The site poses a mixed chemical problem: a greasy patch on a helix sits beside lysines and an arginine, with polar loops on either side. A binder has to bury oily side chains on the patch and still offer partners to the charged and polar groups around it. The target is the bacillithiol system redox-active protein YtxJ, from Bacteroidota, and the binder is a 69-residue minibinder. Every structure and every verdict on binding here is computed; nothing has been measured.

Target sequence: MGFFDRITNENTNNSNETNKITWIEIKSIENLDELVERAKSQPVAIFKHSTRCIISKMVLKQFEKDFNLKFGQMDMYILDLIAYRSVSNKIATIFNLRHESPQIIVIIGGKVVFHASHNDINAQILNELVG

Starting binder sequence: DLLIVYLAFKLAERIARRVGRRYGSRRAYRRVKRRLNEIVIRTTHRIERREFILENGGSAEEIDEYVFV

The predicted pose of the binder on its target:
């Protein structure tokens, strides 16, 4: 292996190692309505989490660590389900899903194509859904 | 503690995989995994609810079943 090959491999910036999720907060019914409209033309994920639940904290931390989508592949929304409980209730109603914490909901073409709760949440599944 | 819950889920996965391999059954793997995960979740929620009550002087007014689901 030549010097050039080592420099090329070592100097390649892996965006997955330095990228953080750009979370869009859902703080109102209006924000949710905007998200629903956006989901008709762009893949969207809603991550519902609690700041008081250890399973939610653990799962969110691991999800952020494992996340590796590129910018523009999916809009990532996050909801604090304690602070915005009415919005969380409307999500359950609109998508006909049982409320759980944490919960991820993926919407493509305006329809729910995937959802998971607790330790079933896995960031790598997102690659399969949009890739 | 985040670590303890994480390790509990990892142990559940290891046990379920061992059962699945022993019986050559993906269905057995999924069933054991589901049951063990439910135990971890329910136990964790029970402990957190109890700690929440203790932190708030035994009052139930701050208990929110919506959070521990």
């Amino acid at each position: 292996m030549g010097f050039f090959d080592r420099i090329t491999n070592e100097n390649t910036n892996n965006s997955n190692e330095t990228n953080k999720i750009t979370w869009i907060e859902i703080k109102s019914i209006e924000n949710l309505d905007e998200l629903v409209e956006r989901a008709k033309s762009q893949p969207v994920a809603i991550f519902k989490h609690s700041t008081r639940c250890i399973i939610s904290k653990m799962v969110l931390k691991q999800f952020e660590k494992d996340f590796n989508l590129k910018f523009g592949q999916m809009d990532m929304y996050i909801l604090d389900l304690i602070a915005y409980r009415s919005v969380s209730n409307k999500i359950a109603t609109i998508f006909n899903l049982r409320h759980e914490s944490p919960q991820i909901i993926v919407i493509i073409g305006g329809k729910v194509v995937f959802h998971a709760s607790h330790n079933d949440i896995n960031a790598q599944i997102l690659n399969e859904l949009v890739g | 503690d985040l670590l303890i819950v994480y390790l509990a889920f990892k142990l559940a996965e290891r046990i379920a995989r061992r059962v699945g391999r022993r019986y050559g059954s993906r269905r057995a793997y999924r069933r054991v995994k589901r049951r063990l995960n439910e135990i971890v979740i329910r136990t964790t929620h029970r402990i957190e609810r109890r700690e929440f009550i203790l932190e708030n002087g035994g009052s139930a007014e701050e208990i929110d079943e919506y959070v521990f689901v």

In the starting model, the binder's helix 1 lays L2, V5, Y6 and F9 on the target's I54, I55, K57 and M58, and F9 also reaches N119. Its helix 2 adds I41 and T44 against I55, N37 hydrogen-bonded to N119, and E48 hydrogen-bonded to the backbone of I54. In its C-terminal loop, D64 forms a salt bridge with R85, Y66 meets L81, R85, S88, N89 and H99, and F68 rests on C53. Each candidate edits the running best and replaces it only on a predicted gain; otherwise its edits are dropped.

## Candidate 1

F9W on helix 1, I41V on helix 2 and F68N in the C-terminal loop bring a large predicted loss. F9 had covered the target's I55, M58 and N119, I41 had covered I55 and H118, and F68 had covered C53. The model no longer places the binder with confidence. Tryptophan may be too bulky for the space phenylalanine fills, but the three edits cannot be separated.

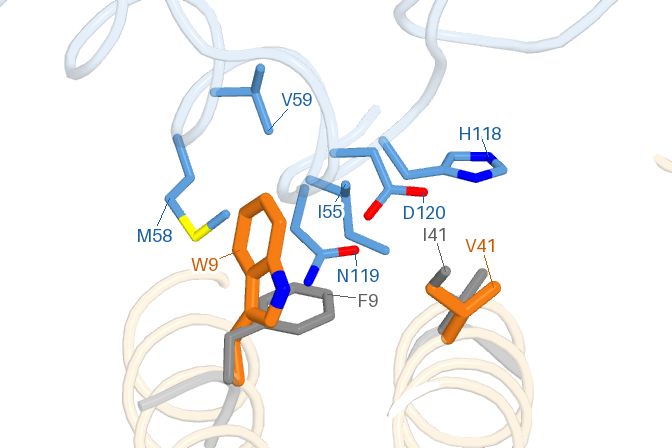
F9W and I41V near the target's I55, M58 and H118, laid onto the earlier pose; old side chains are gray, new ones orange and target residues blue. These views use one predicted model apiece and draw its polar contacts as dashes; the description keeps to bonds found in a majority of the models.

## Candidate 2

L2K, at the start of helix 1, and Y66E, in the C-terminal loop, give a predicted loss. K2 keeps only I54 of the three target residues L2 covered, losing K57 and M58. E66 gains a salt bridge with R85 and keeps its backbone hydrogen bond to H99, but gives up L81, S88 and N89. A likely cost is placing lysine's charge beside a greasy patch and the target's own K57.

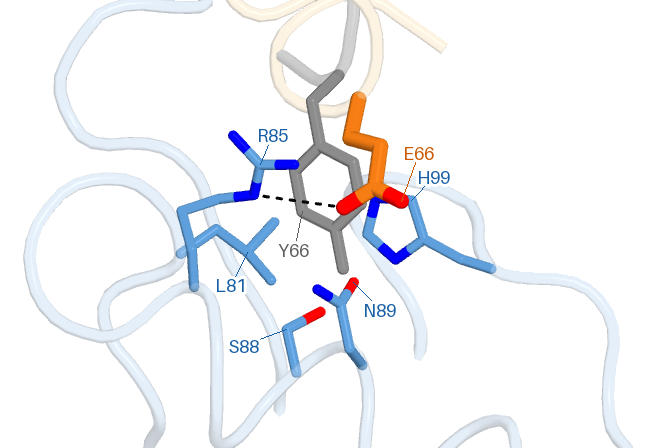
Y66E beside the target's L81, R85, S88, N89 and H99.

## Candidate 3

With F9L on helix 1 and H45Y on helix 2, there is a large predicted loss. F9 had packed against the target's I55, M58 and N119, while H45 made only marginal contact with C53 and I55. Neither new residue has a reliable modelled position. Leucine is greasy but lacks the aromatic ring, which may matter here.

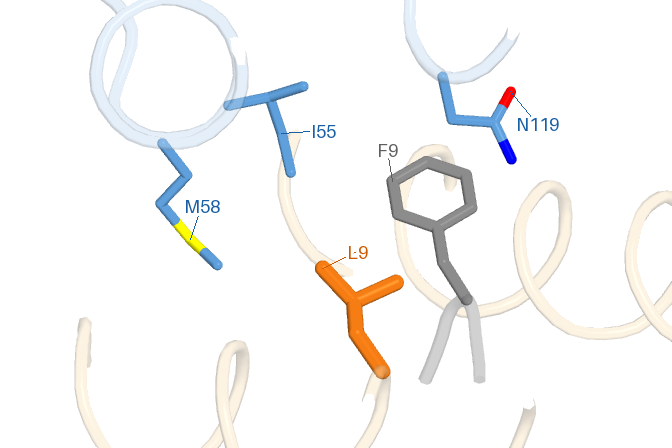
F9L beside the target's I55, M58 and N119.

## Candidate 4

F9I on helix 1, with D64R and F68K in the C-terminal loop, produces a large predicted loss. The running best has F9 on I55, M58 and N119, D64 paired with the target's R85, and F68 on C53; none of this can be modelled with confidence afterwards. D64R probably hurts by setting two positive charges against each other, though F9I and F68K may contribute.

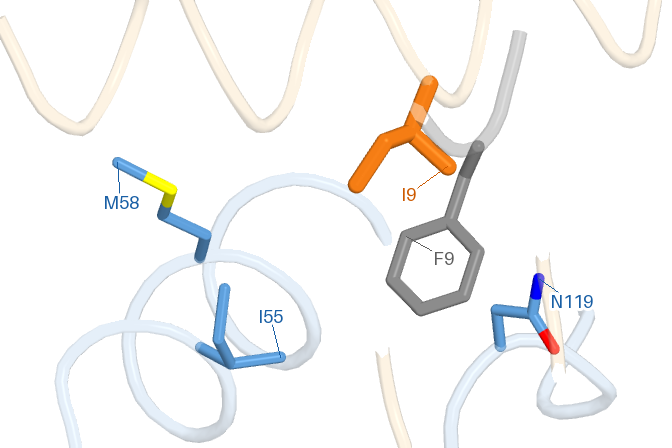
F9I beside the target's I55, M58 and N119.

## Candidate 5

L2M on helix 1 and E48R on helix 2 end in a large predicted loss. L2 had covered I54, K57 and M58. E48 had touched C53 and I54, its side chain hydrogen-bonding to the backbone of I54. The binding mode is now uncertain. Methionine is a mild swap for leucine, so the reversed charge at 48 is the likelier problem.

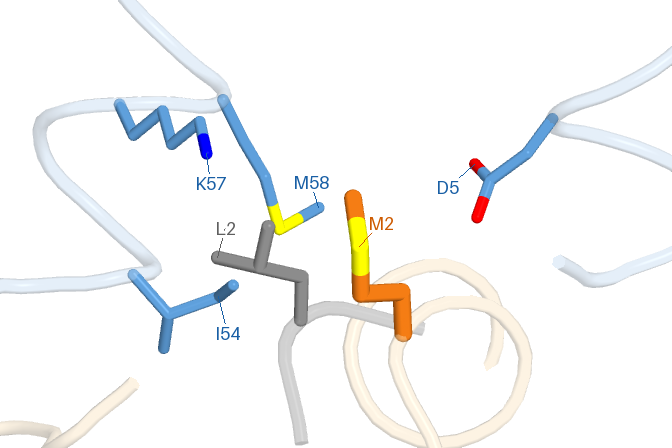
L2M near the target's I54, K57 and M58.

## Candidate 6

L2T on helix 1 and F68T in the C-terminal loop: a large predicted loss. Two greasy side chains, one over the target's I54, K57 and M58 and the other over C53, become small and partly polar, and the prediction loses its grip on the complex. Threonine probably offers too little oily surface, but the pair was tried only together.

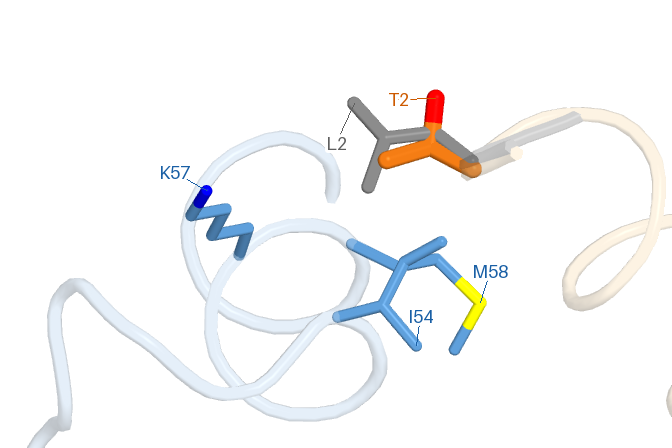
L2T over the target's I54, K57 and M58, laid onto the earlier pose.

## Candidate 7

H45Y on helix 2, with Y66A and V69A in the C-terminal loop, makes for a large predicted loss. Y66 had spanned L81, R85, S88, N89 and H99, with hydrogen bonds to S88 and N89. V69 had bonded through its backbone to S101 and H118. Confidence in the arrangement is gone. Alanine has neither tyrosine's ring nor its hydroxyl, a plausible part of the cost.

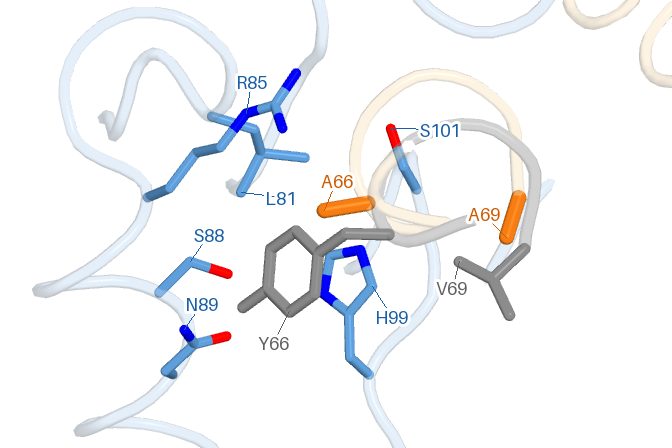
Y66A and V69A near the target's L81, R85, S88, N89, H99 and S101.

## Candidate 8

L2M returns on helix 1, now with N37S on helix 2, for a large predicted gain. Both edits are carried forward. M2 covers the same I54, K57 and M58 as leucine did, and S37 keeps the hydrogen bond to the target's N119. Each swap preserves the character of its contact, but the contacts do not explain so large a gain. L2M is evidently tolerable, which deepens the suspicion of E48R in candidate 5.

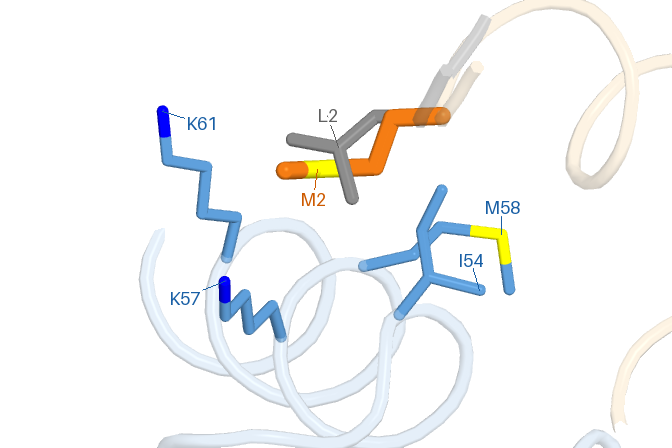
L2M over the target's I54, K57, M58 and K61.

## Candidate 9

E48W and F52Y on helix 2, plus F68D in the C-terminal loop, lead to a large predicted loss. E48 had held the backbone of I54, F52 had packed on the target's R52, and F68 had packed on C53. No dependable interface remains in the model. Tryptophan lacks the carboxylate that E48 brings, a probable handicap, though not one isolated here.

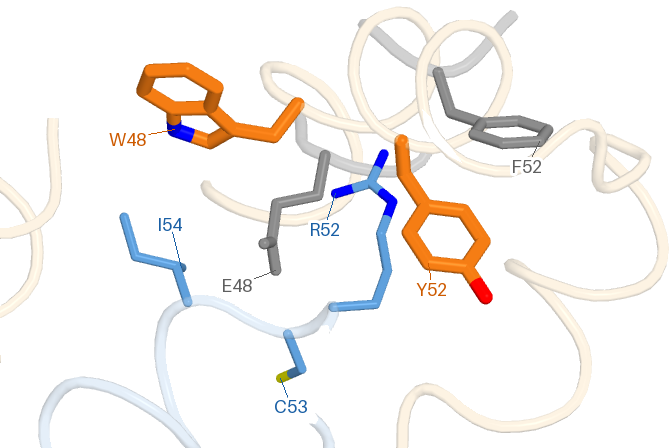
E48W and F52Y near the target's R52, C53 and I54, laid onto the earlier pose.

## Candidate 10

M2P and F9G, both on helix 1, result in a large predicted loss. M2 had covered I54, K57 and M58, and F9 had covered I55, M58 and N119. The computed placement becomes unreliable. Glycine has no side chain to replace the buried ring, which may be reason enough, whatever proline adds.

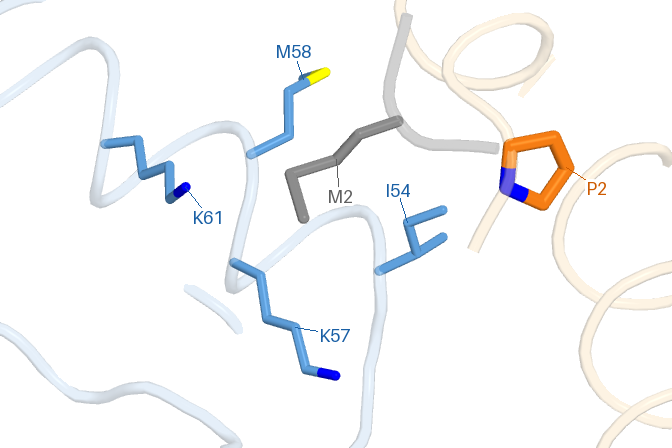
M2P near the target's I54, K57, M58 and K61, laid onto the earlier pose.

## Candidate 11

I41Q, T44E and E48F, all on helix 2, cause a large predicted loss. I41 had packed on I55 and H118, T44 on I55, and E48 had bonded to the backbone of I54. The model cannot settle the new version. The edits seem to invert the chemistry, bringing polar groups to the greasy I55 and removing the acid near I54.

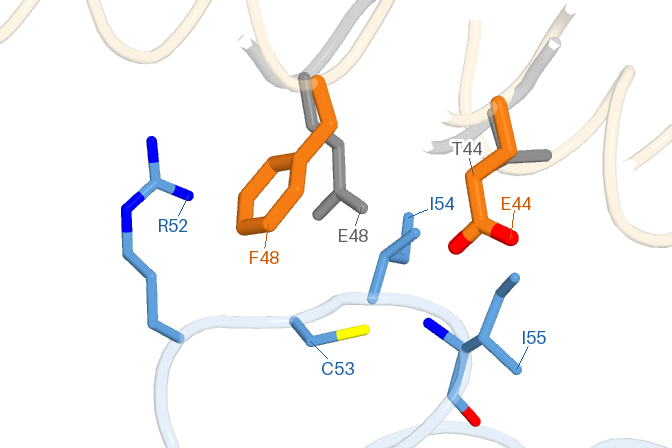
T44E and E48F near the target's R52, C53, I54 and I55, laid onto the earlier pose.

## Candidate 12

F9M on helix 1 and E48Y on helix 2 yield a large predicted loss. The contacts at stake are F9 on the target's I55, M58 and N119, and E48 on C53 and I54. Neither replacement is confidently placed. Methionine is greasy but not aromatic, and tyrosine has no carboxylate; either change could be responsible.

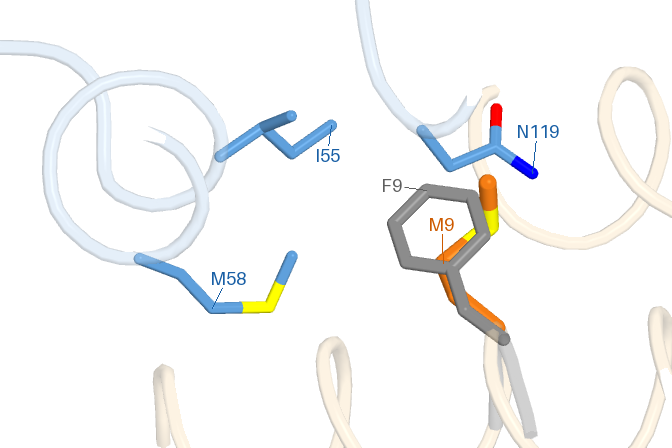
F9M beside the target's I55, M58 and N119, laid onto the earlier pose.

## Candidate 13

V5A on helix 1, with Y66K and F68L in the C-terminal loop, carries a large predicted loss. V5 had packed on I54 and M58, Y66 on the group around R85 and H99, and F68 on C53. Once more the binding arrangement cannot be trusted. Lysine at 66 puts a positive charge near the target's R85, a probable penalty.

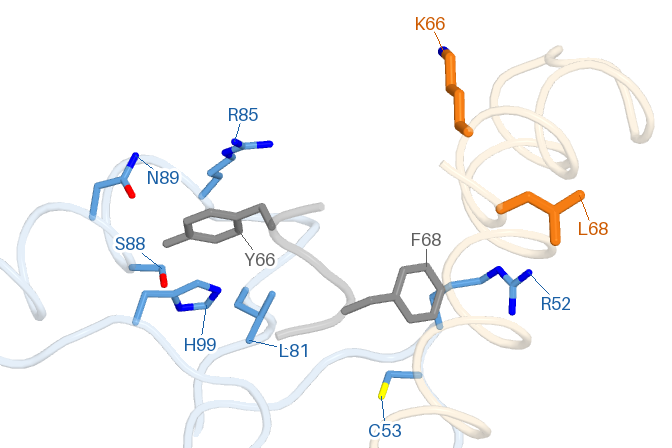
Y66K and F68L near the target's C53, R85, S88, N89 and H99, laid onto the earlier pose.

## Candidate 14

Y6K and F9L on helix 1, joined by I41S on helix 2, show a large predicted loss. Y6 had sat on M58, F9 on I55, M58 and N119, and I41 on I55 and H118. Confident placement fails. All three edits trim or charge side chains facing the greasy patch, which likely weakens its cover.

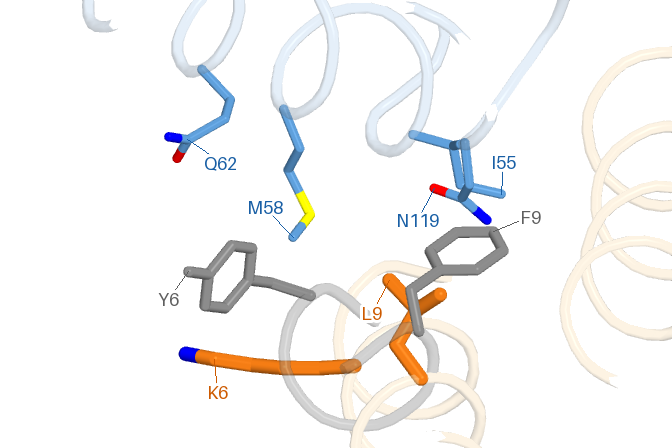
Y6K and F9L near the target's I55, M58, Q62 and N119.

## Candidate 15

D1F, just before helix 1, and V69A, at the C-terminal end, amount to a predicted loss. F1 now packs on I54, where D1 made only passing contact, but V5 lets go of that same residue. A69 keeps its backbone hydrogen bond to H118 while losing the one with S101 and the packing on H99 and E100. Alanine's smaller side chain may account for the lost packing.

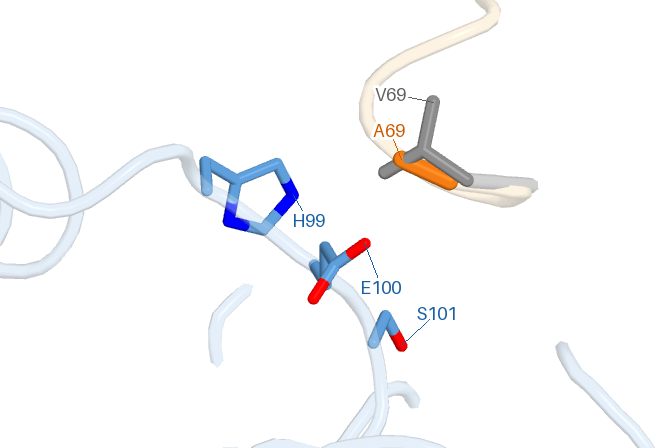
V69A beside the target's H99, E100 and S101.

## Candidate 16

S37T and H45S on helix 2, with Y66I in the C-terminal loop, bring about a large predicted loss. S37 had bonded to N119, H45 had made slight contact, and Y66 had bonded to the target's S88 and N89. The modelled complex is no longer dependable. Isoleucine cannot make side-chain hydrogen bonds, a possible cause at 66.

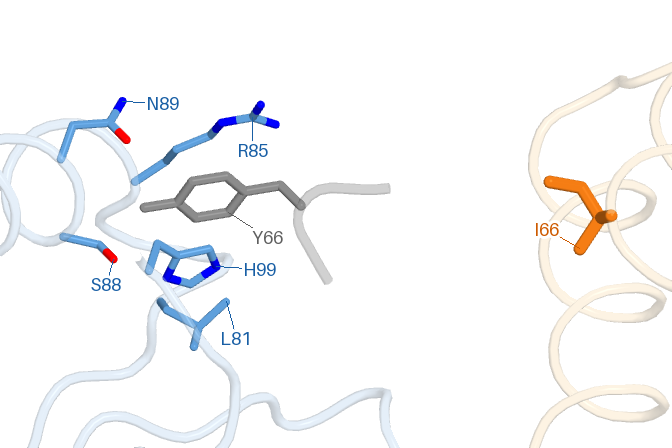
Y66I near the target's L81, R85, S88, N89 and H99, laid onto the earlier pose.

## Candidate 17

D64S and V67A, both in the C-terminal loop, leave the prediction essentially level, so the running best stands. S64 loses the salt bridge with R85 and has no lasting contact. A67 still packs on the target's I82 and adds a backbone hydrogen bond to S50, while Y66 loses its packing on N89. Gains and losses may roughly cancel.

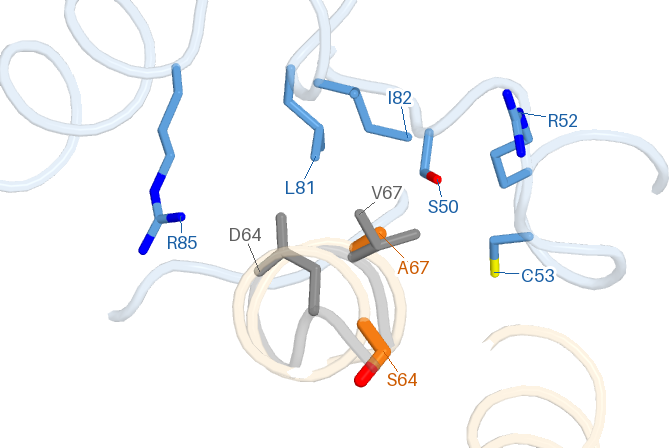
D64S and V67A near the target's S50, C53, I82 and R85.

## Candidate 18

K33R on helix 2, with Y66E and F68Y in the C-terminal loop, delivers a predicted gain, and all three edits are carried forward. R33 keeps lysine's salt bridge with D120 and adds a side-chain hydrogen bond to the backbone of N119. E66 retains only H99, including the backbone hydrogen bond, and Y68 has no lasting contact with the target. Arginine's extra bonding capacity may help, but no candidate isolates it.

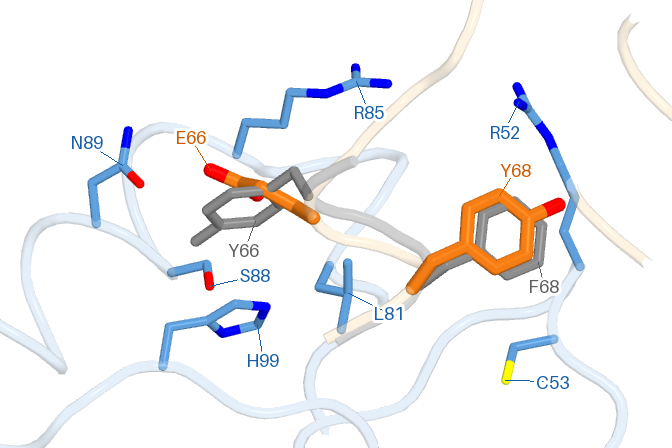
Y66E and F68Y near the target's C53, L81, R85, S88, N89 and H99.

## The overall best and what this target wants

The last candidate is the overall best, a large predicted gain over the start. It carries L2M, K33R, N37S, Y66E and F68Y.

Final binder sequence: DMLIVYLAFKLAERIARRVGRRYGSRRAYRRVRRRLSEIVIRTTHRIERREFILENGGSAEEIDEEVYV

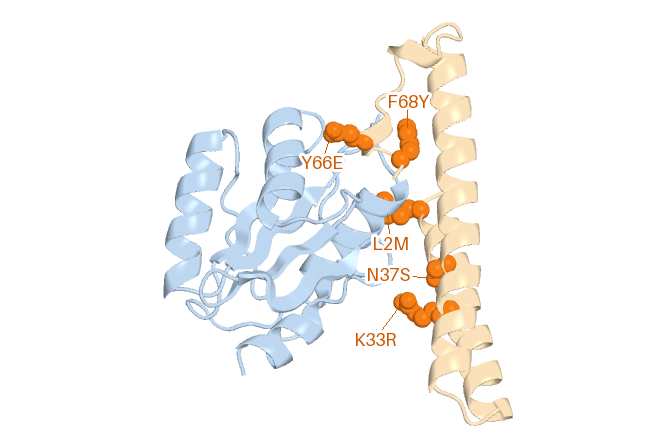
The whole final complex, with the target pale blue, the binder pale orange and the side chains that differ from the start shown as orange spheres.

The predictions favor a greasy face on helix 1. Position 2 suits leucine or methionine over I54, K57 and M58; lysine, threonine and proline all came with losses. Position 9 is best left as phenylalanine, since tryptophan, leucine, isoleucine, methionine and glycine all accompanied large losses, though never alone.

On helix 2, the predictions favor keeping isoleucine at 41 and glutamate at 48, where the acid holds the backbone of I54. Every replacement tried at either position fell in a failed group, so the case is consistent but not isolated. A small hydrogen-bonding residue at 37 suits N119, and a positive charge at 33 suits D120.

The C-terminal loop is more forgiving in places. D64 can lose its salt bridge without a clear predicted cost, at least alongside V67A, but arginine facing R85 is best avoided. At 66, glutamate appears in one loss and one gain, so its value depends on its company; alanine, lysine and isoleucine appear only in large losses. Position 68 needs no contact in the best model, and valine at 69 looks preferable to alanine. The next edits are best tried singly, starting with K33R, Y66E and F68Y, whose separate effects remain unknown.